The target was an acylphosphatase from Betaproteobacteria, a member of a family of small enzymes that hydrolyze acyl phosphates.

The target sequence was: MSEAVRVLITGRVQGVGFRDAALRQACRLGVVGWVRNLVSGQVEAHIQGDNPLVMQMVDWCRQGPPGARVDELVTRPVEIESLSGFSRLPTA

The starting binder was a nanobody: EVQLVESGGGLVQAGGSLRLFCAASGFTVSSYHMAWLRQAPGKRREWVALILSDGPTSYADSVKDRFTISRDNAKNTVSLQMNSLKPEDTAIYFCARYDGARIGLWGQGTQVTVSS

Predicted structure:
């Protein structure tokens, strides 16, 4: 059963390769969505797919790539979007 | 023509163990994320266990530490070892292959019945 979650990641998460690592992990898992930096210094992601794949992606986000320090990760359920891949979006 | 065929289901008493097998034909199991799901009477089909193409596994909370998913690449099979079975585990168990973010191939299922 497919679901979508919005993820907000706080910590030393920008400038550490987080978005590119997230793209690689999402491609590995086969989930769709997007990731972007926020002007606040946080990273935000939309992760969509079957529940166990989404859970694996969220679990990865709790650690992030080497060099990241994730202090807080908050998720909320959101509506499924019409998406075909996983992409980086511009900073918002 | 791709197929998944489950076997190993049956009747077992609570506290017992059972091992399910899923034979794949027409594709290589190690190239895909593979899963076991189950459907109990009157309930929605639910995810049970996942093995990623590169090896990591994960489990639904209800079966964690009791069930183990594994893969035999030489036999092109996925299996589910089920220990400490409970009546609540009674269900039809399905093997499944992920095509990207969604399941794209199902087996026909094998019945597991756990008596108290």
């Amino acid at each position: 059963m497919s679901e979508a979650v919005r993820v907000l990641i706080t910590g030393r998460v920008q400038g550490v390769g987080f978005r590119d690592a997230a793209l690689r992990q999402a491609c590995r898992l086969g989930v769709v969505g997007w990731v972007r930096n926020l002007v606040s210094g946080q990273v935000e992601a939309h992760i969509q797919g079957d529940n166990p794949l989404v859970m694996q992606m969220v679990d990865w986000c709790r650690q992030g790539p080497p060099g990241a320090r994730v202090d807080e990760l908050v998720t909320r359920p959101v509506e499924i979007e019409s998406l075909s891949g996983f992409s980086r979006l511009p900073t918002a | 023509e791709v197929q998944l065929v489950e076997s190993g289901g049956g009747l077992v008493q609570a506290g017992g163990s059972l091992r399910l097998f899923c034979a794949a034909s027409g594709f290589t199991v190690s190239s895909y994320h593979m899963a076991w799901l189950r459907q109990a009477p009157g309930k929605r089909r639910e995810w049970v266990a996942l093995i990623l193409s590169d090896g990591p596994t994960s489990y639904a909370d209800s079966v964690k530490d009791r069930f183990t998913i594994s893969r035999d690449n030489a036999k092109n099979t996925v299996s589910l070892q089920m220990n400490s079975l409970k009546p609540e585990d009674t269900a039809i168990y399905f093997c499944a292959r992920y095509d990207g973010a969604r399941i794209g191939l199902w087996g026909q299922g094998t019945q597991v019945t756990v008596s108290s």

Residues are numbered sequentially along each chain, without a standard antibody scheme. The site on the target joined a helical stretch bearing Arg28 and Leu29, a loop at Gly30, a strand ending at Asp50, and another helix bearing Pro52, Leu53 and Gln56. Every structure and every verdict on binding here came from computation, with nothing measured. Each variant was built on the best design so far, which I will call the reference, and compared with it.

We began in the binder's CDR2 with leucine 52 to threonine. The leucine had rested against the target's Leu29. In the model, this mutation appeared to impair binding severely. No reliable bound arrangement emerged, so there were no new contacts to read. Threonine is shorter and more polar, and it plausibly could not reproduce the fit between the leucines.

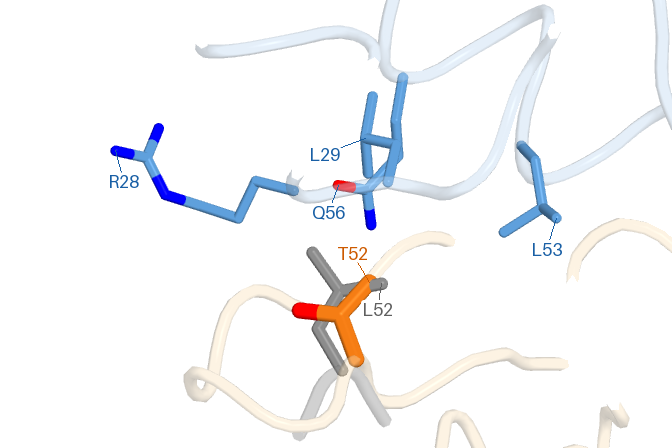
Binder leucine 52 to threonine near target Arg28, Leu29, Leu53 and Gln56, with the old side chain in gray, the new one in orange and target residues in blue. The close-ups each come from a single predicted structure, whose polar contacts are dashed; the discussion ignores those that don't recur across predictions.

Further along CDR2 came proline 56 to arginine, at a residue that only grazed the target's Arg28. The computed outcome against the reference was strongly negative for binding, and the variant could not be placed with confidence. Proline may have been holding the loop in shape, and the arginine would also have brought a positive charge close to that of Arg28.

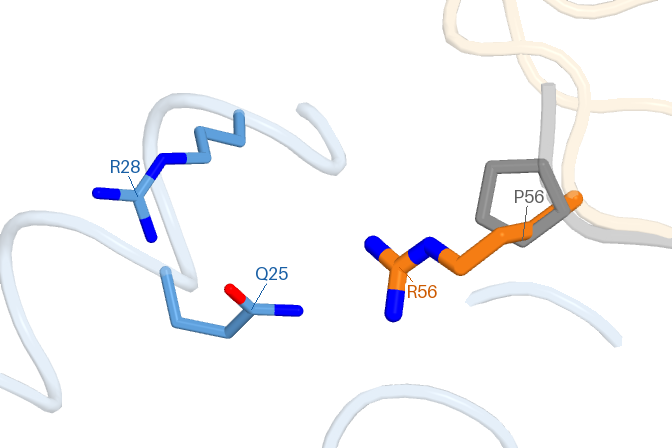
Binder proline 56 to arginine, with target Gln25 and Arg28.

The next variant paired leucine 52 to phenylalanine with tyrosine 98 to serine. Leu52 had leaned on the target's Leu29, while Tyr98, in CDR3, had hydrogen bonded to the target's Asp50 and packed against both it and Leu53. The prediction made this probably a much weaker binder than the reference. Its position on the target was uncertain. A rigid ring might have fitted poorly at 52, and serine lacks tyrosine's reach, but the blame could not be divided.

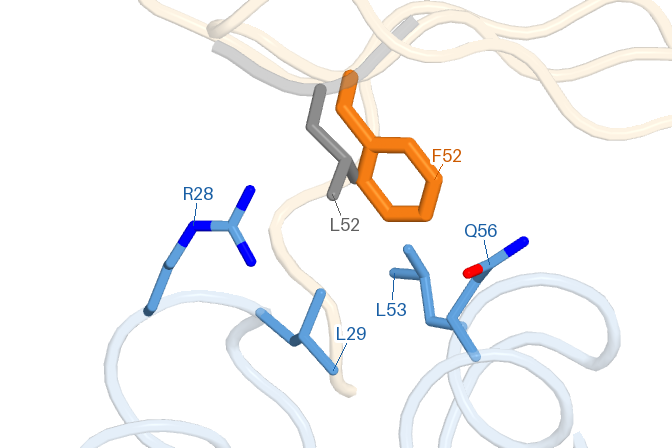
Binder leucine 52 to phenylalanine, with target Arg28, Leu29, Leu53 and Gln56.

Another pair was leucine 50 to proline and serine 58 to glutamate, both in CDR2. The leucine had covered the target's Pro52 and Leu53, and the serine had hydrogen bonded to its Gln56. The model expected binding to fall steeply, and it offered no trustworthy complex. Proline can disrupt a strand, and glutamate would have added length and charge beside Gln56. Either could have been responsible.

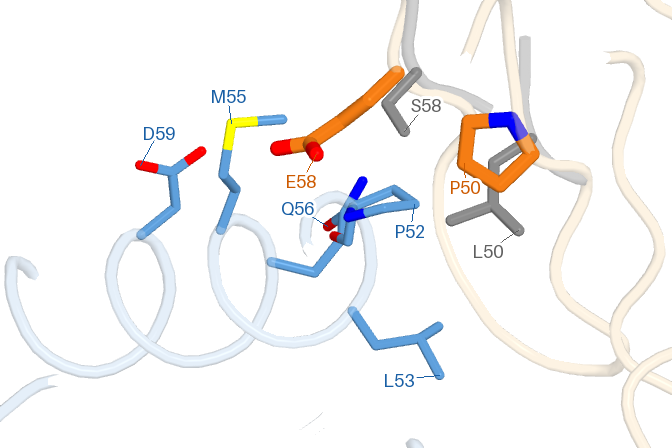
Binder leucine 50 to proline and serine 58 to glutamate, overlaid on the reference pose, with target Pro52, Leu53, Met55, Gln56 and Asp59.

We then returned to the binder residue lying on the target's Leu29, with leucine 52 to arginine. As modeled, the change appeared to damage binding badly, and no convincing pose was found. A long, charged side chain was presumably a poor match for a nonpolar contact, especially with the target's Arg28 nearby.

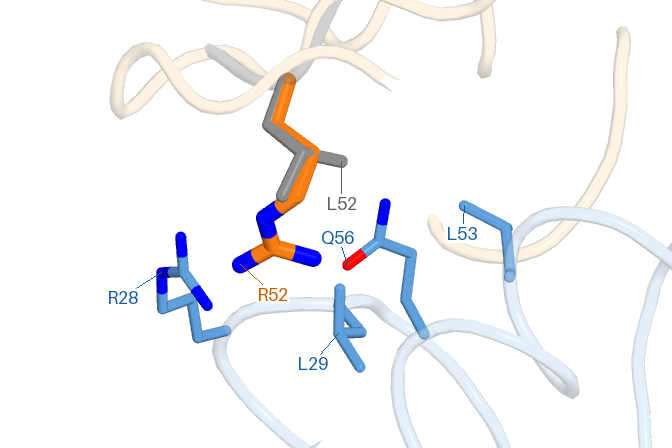
Binder leucine 52 to arginine, overlaid on the reference pose, with target Arg28, Leu29, Leu53 and Gln56.

Next, histidine 33 to tryptophan came together with tyrosine 98 to lysine. His33, in CDR1, had hydrogen bonded to the target's backbone at Arg28 and Leu29 and also packed on Leu29. Tyr98 had engaged the target's Asp50 and Leu53. Compared with the reference, the computed result was sharply unfavorable, with no dependable binding mode. Tryptophan may have been too large to preserve the histidine's geometry. Lysine could in principle pair with Asp50, but it has no ring to lay on Leu53. Neither effect was isolated.

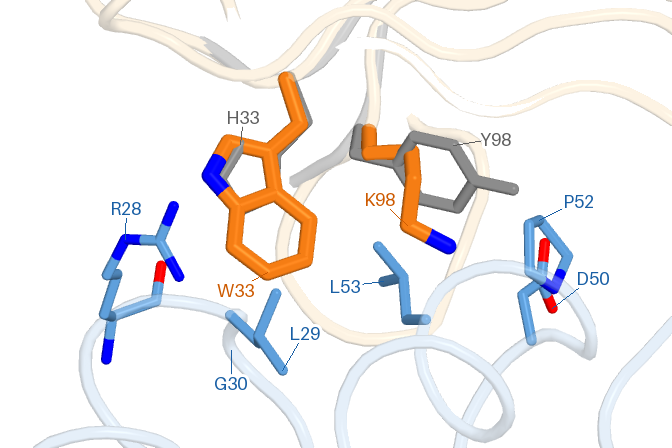
Binder histidine 33 to tryptophan and tyrosine 98 to lysine, overlaid on the reference pose, with target Arg28, Leu29, Gly30, Asp50, Pro52 and Leu53.

In CDR3 we came to alanine 101 to tyrosine. The alanine had used its own backbone to hydrogen bond with the target's backbone at Gly30 and Asp50. This variant was predicted to be the weaker binder. The tyrosine kept those bonds and added packing on the target's Val32 and Gly49, but the binder's His33 no longer packed on Leu29. My inference is that making room for the ring shifted the binder, at a cost greater than the new contacts repaid.

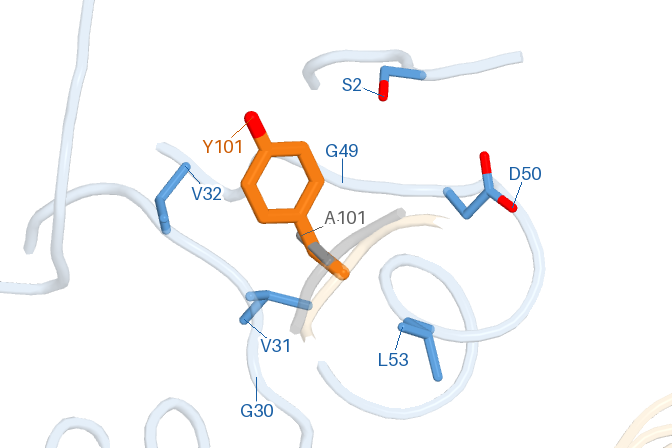
Binder alanine 101 to tyrosine, with target Ser2, Gly30, Val31, Val32, Gly49, Asp50 and Leu53.

Leucine 50 to serine then changed, on its own, the binder residue that lay over the target's Pro52 and Leu53. The model expected a large drop in binding and could not settle on a complex. A small polar side chain would probably have left that nonpolar patch poorly covered. The loss here needed neither a proline nor a second mutation.

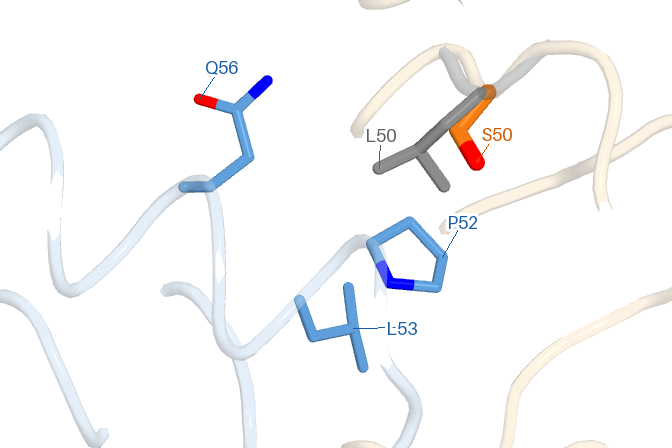
Binder leucine 50 to serine, overlaid on the reference pose, with target Pro52, Leu53 and Gln56.

Isoleucine 103 to methionine altered a CDR3 residue that had only brushed the target's Asp50. In the prediction, it appeared to impair binding, and the pose became uncertain. So faint a contact did not explain the result. Perhaps the branched isoleucine supported the loop in a way that flexible methionine could not.

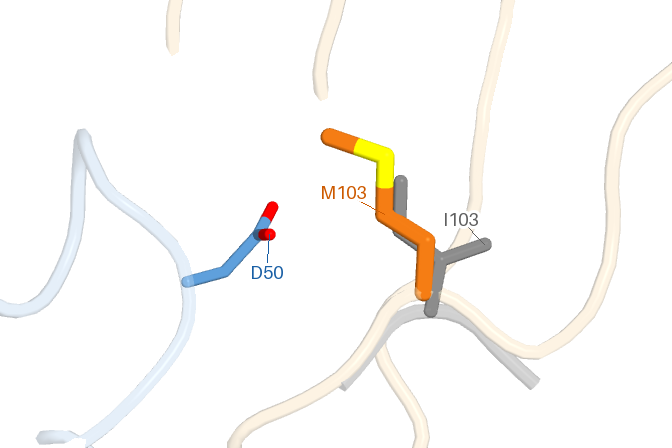
Binder isoleucine 103 to methionine, with target Asp50.

At the same position, on the fringe of the target's Asp50, came isoleucine 103 to phenylalanine. The computed effect relative to the reference was heavily negative, again without a credible pose. Both replacements were hydrophobic, which suggested that isoleucine's particular shape mattered, possibly for arranging CDR3.

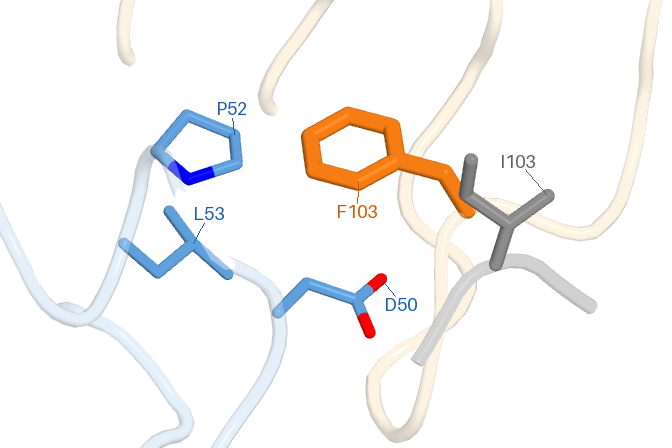
Binder isoleucine 103 to phenylalanine, with target Asp50, Pro52 and Leu53.

The following variant combined alanine 101 to proline with arginine 102 to serine. Ala101 had made the backbone bonds to the target's Gly30 and Asp50, and Arg102 had made only glancing contact with its Ser2 and Asp50. By the model's account this was probably the stronger binder, and it became the reference, with both mutations carried forward.

Pro101 kept the backbone bond to Asp50 but gave up the one to Gly30, consistent with proline having no amide hydrogen to donate. Ser102 stayed as peripheral as the arginine had been. Proline may have stiffened the loop in a useful shape without tyrosine's bulk, or shedding a long, mobile arginine may have helped. Neither mutation could claim the credit alone.

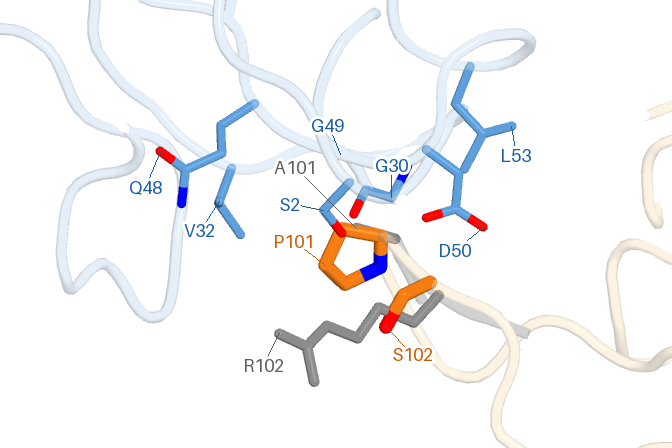
Binder alanine 101 to proline and arginine 102 to serine, with target Ser2, Gly30, Val32, Gln48, Gly49, Asp50 and Leu53.

On that background, serine 58 to glycine changed the binder's hydrogen-bonding partner for the target's Gln56. The model expected binding to fall. Glycine hardly reached Gln56, so the likely cost was the missing side-chain contact, perhaps along with a looser backbone.

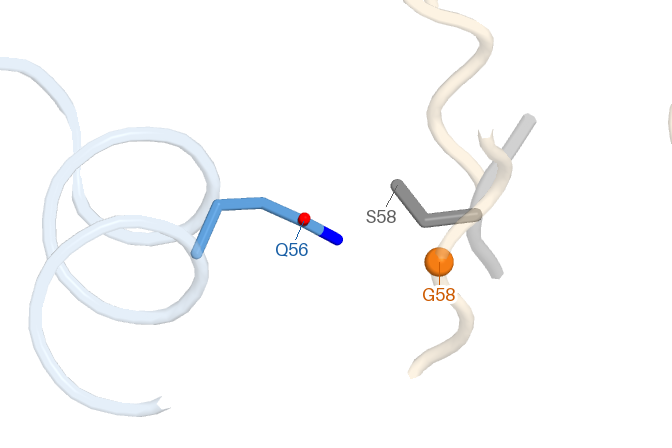
Binder serine 58 to glycine, with target Gln56.

Serine 58 to valine replaced the same hydroxyl bond to the target's Gln56. This mutation appeared to enhance binding in the model, and it was kept in the new reference. Valine packed against Gln56, and the binder's framework residue Trp47 gained a hydrogen bond to the target's Asn51. Taken with the glycine result, this suggested that the position benefited from a side chain touching Gln56, but that the contact need not be polar. Valine's liking for strands may have helped too.

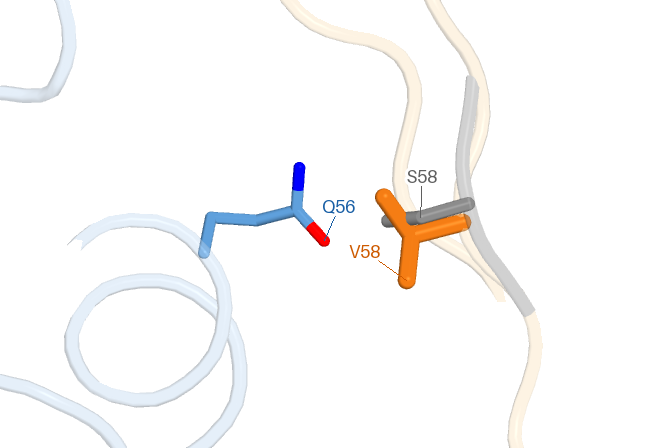
Binder serine 58 to valine, with target Gln56.

Also in CDR2, aspartate 54 to tryptophan changed a residue that had formed a salt bridge with the target's Arg28. The computed comparison was positive for binding, and this variant became the reference. The tryptophan packed on both Arg28 and Leu29. An exposed salt bridge often contributes little, because water competes for both charges. A broad ring can lie along an arginine while covering a neighboring leucine, and that was plausibly the better trade.

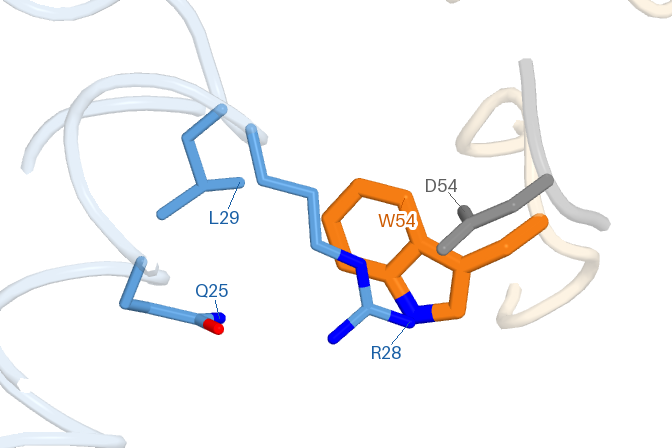
Binder aspartate 54 to tryptophan, with target Gln25, Arg28 and Leu29.

Histidine 33 to valine revisited the binder residue that bonded to the target's backbone at Arg28 and Leu29 and packed on Leu29. This variant was predicted to bind far more weakly than the reference, and it had no well-defined place on the target. Valine's side chain cannot form hydrogen bonds. Together with the earlier tryptophan variant, this pointed to a need for a polar ring of histidine's size.

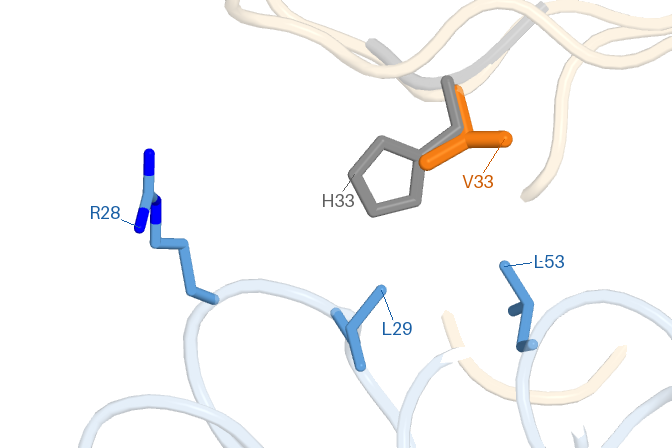
Binder histidine 33 to valine, overlaid on the reference pose, with target Arg28, Leu29 and Leu53.

Leucine 52 to tyrosine again changed the binder's CDR2 contact with the target's Leu29. The model expected binding to decline greatly. This time the contacts could be read: the tyrosine packed on Leu29 and reached Gln56, and the binder's Leu50 regained packing on the target's Pro52. However, the binder's Val58 lost its packing on Gln56. The larger ring seemed to intrude on a neighbor's contact.

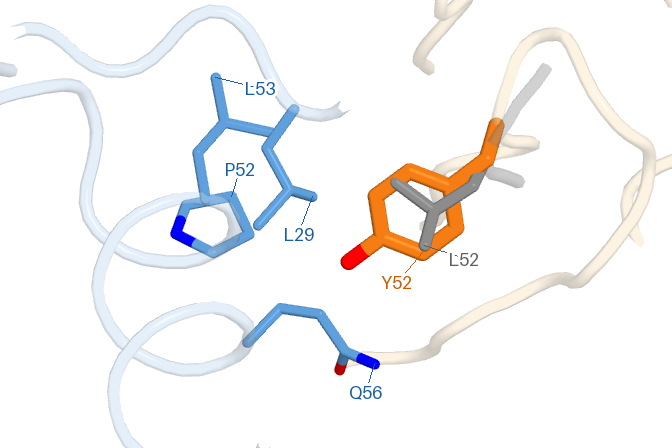
Binder leucine 52 to tyrosine, with target Leu29, Pro52, Leu53 and Gln56.

Leucine 52 to tryptophan put a still larger ring in place of that leucine beside the target's Leu29. As modeled, it appeared to weaken binding drastically. The tryptophan spread over the target's Leu29, Leu53 and Gln56, and the binder's Leu50 again met the target's Pro52. But His33 lost its packing on Leu29, and Val58 its packing on Gln56. With smaller, charged and aromatic replacements all faring badly, the simplest inference was that this space suited leucine's size and shape.

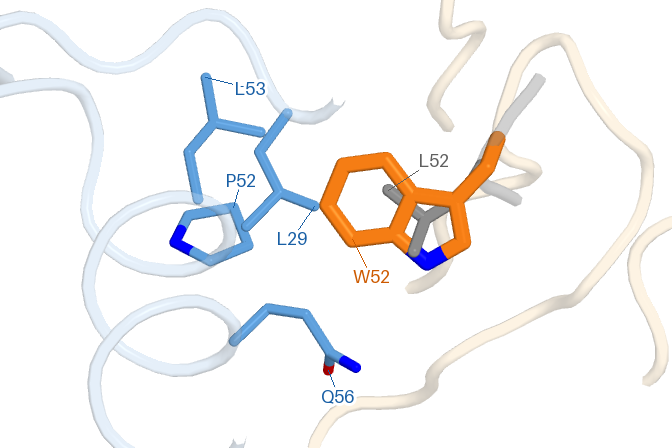
Binder leucine 52 to tryptophan, with target Leu29, Pro52, Leu53 and Gln56.

The best design overall therefore carried aspartate 54 to tryptophan, serine 58 to valine, alanine 101 to proline and arginine 102 to serine. It was predicted to bind far better than the starting nanobody, with a confidently modeled interface.

Its sequence was: EVQLVESGGGLVQAGGSLRLFCAASGFTVSSYHMAWLRQAPGKRREWVALILSWGPTVYADSVKDRFTISRDNAKNTVSLQMNSLKPEDTAIYFCARYDGPSIGLWGQGTQVTVSS

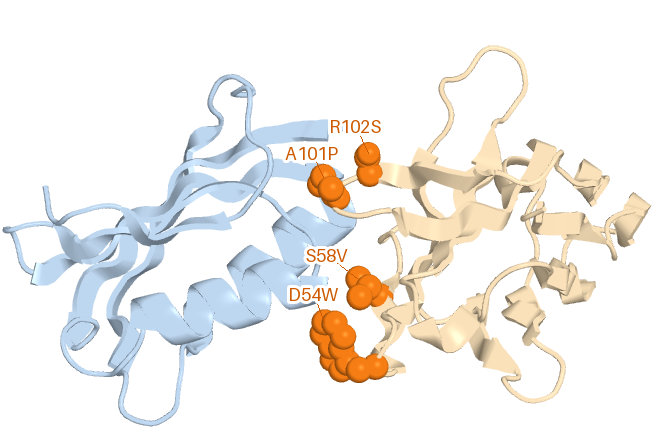
The final complex, with the target in pale blue, the binder in pale orange and the side chains that differ from the start as orange spheres.

So what did this target want from a binder? Around its Arg28 and Leu29, the predictions favored a histidine at binder position 33 to bond with the backbone, a leucine at 52 for a close nonpolar fit, and a tryptophan at 54 to cover both side chains. Along the target's other helix, they favored a compact, branched valine at 58 against Gln56, while the binder's Trp47, never varied, rested on Pro52. At the target's Asp50, the favored design used Tyr98, which hydrogen bonded there and packed on Leu53, although it was only ever replaced alongside another mutation. Pro101, favored together with Ser102, supplied a backbone bond to Asp50 and in the final model packed on Gly30.

The predictions also favored keeping the binder's Leu50, Pro56 and Ile103, even though none was a prominent contact in the final complex. They argued against shrinking positions 50 or 58, replacing His33, putting arginine near the target's Arg28, and forcing large rings into 52, 101 or 103. Extra bulk was favored at 54, where it joined the existing contacts around Leu29, and disfavored where it displaced them.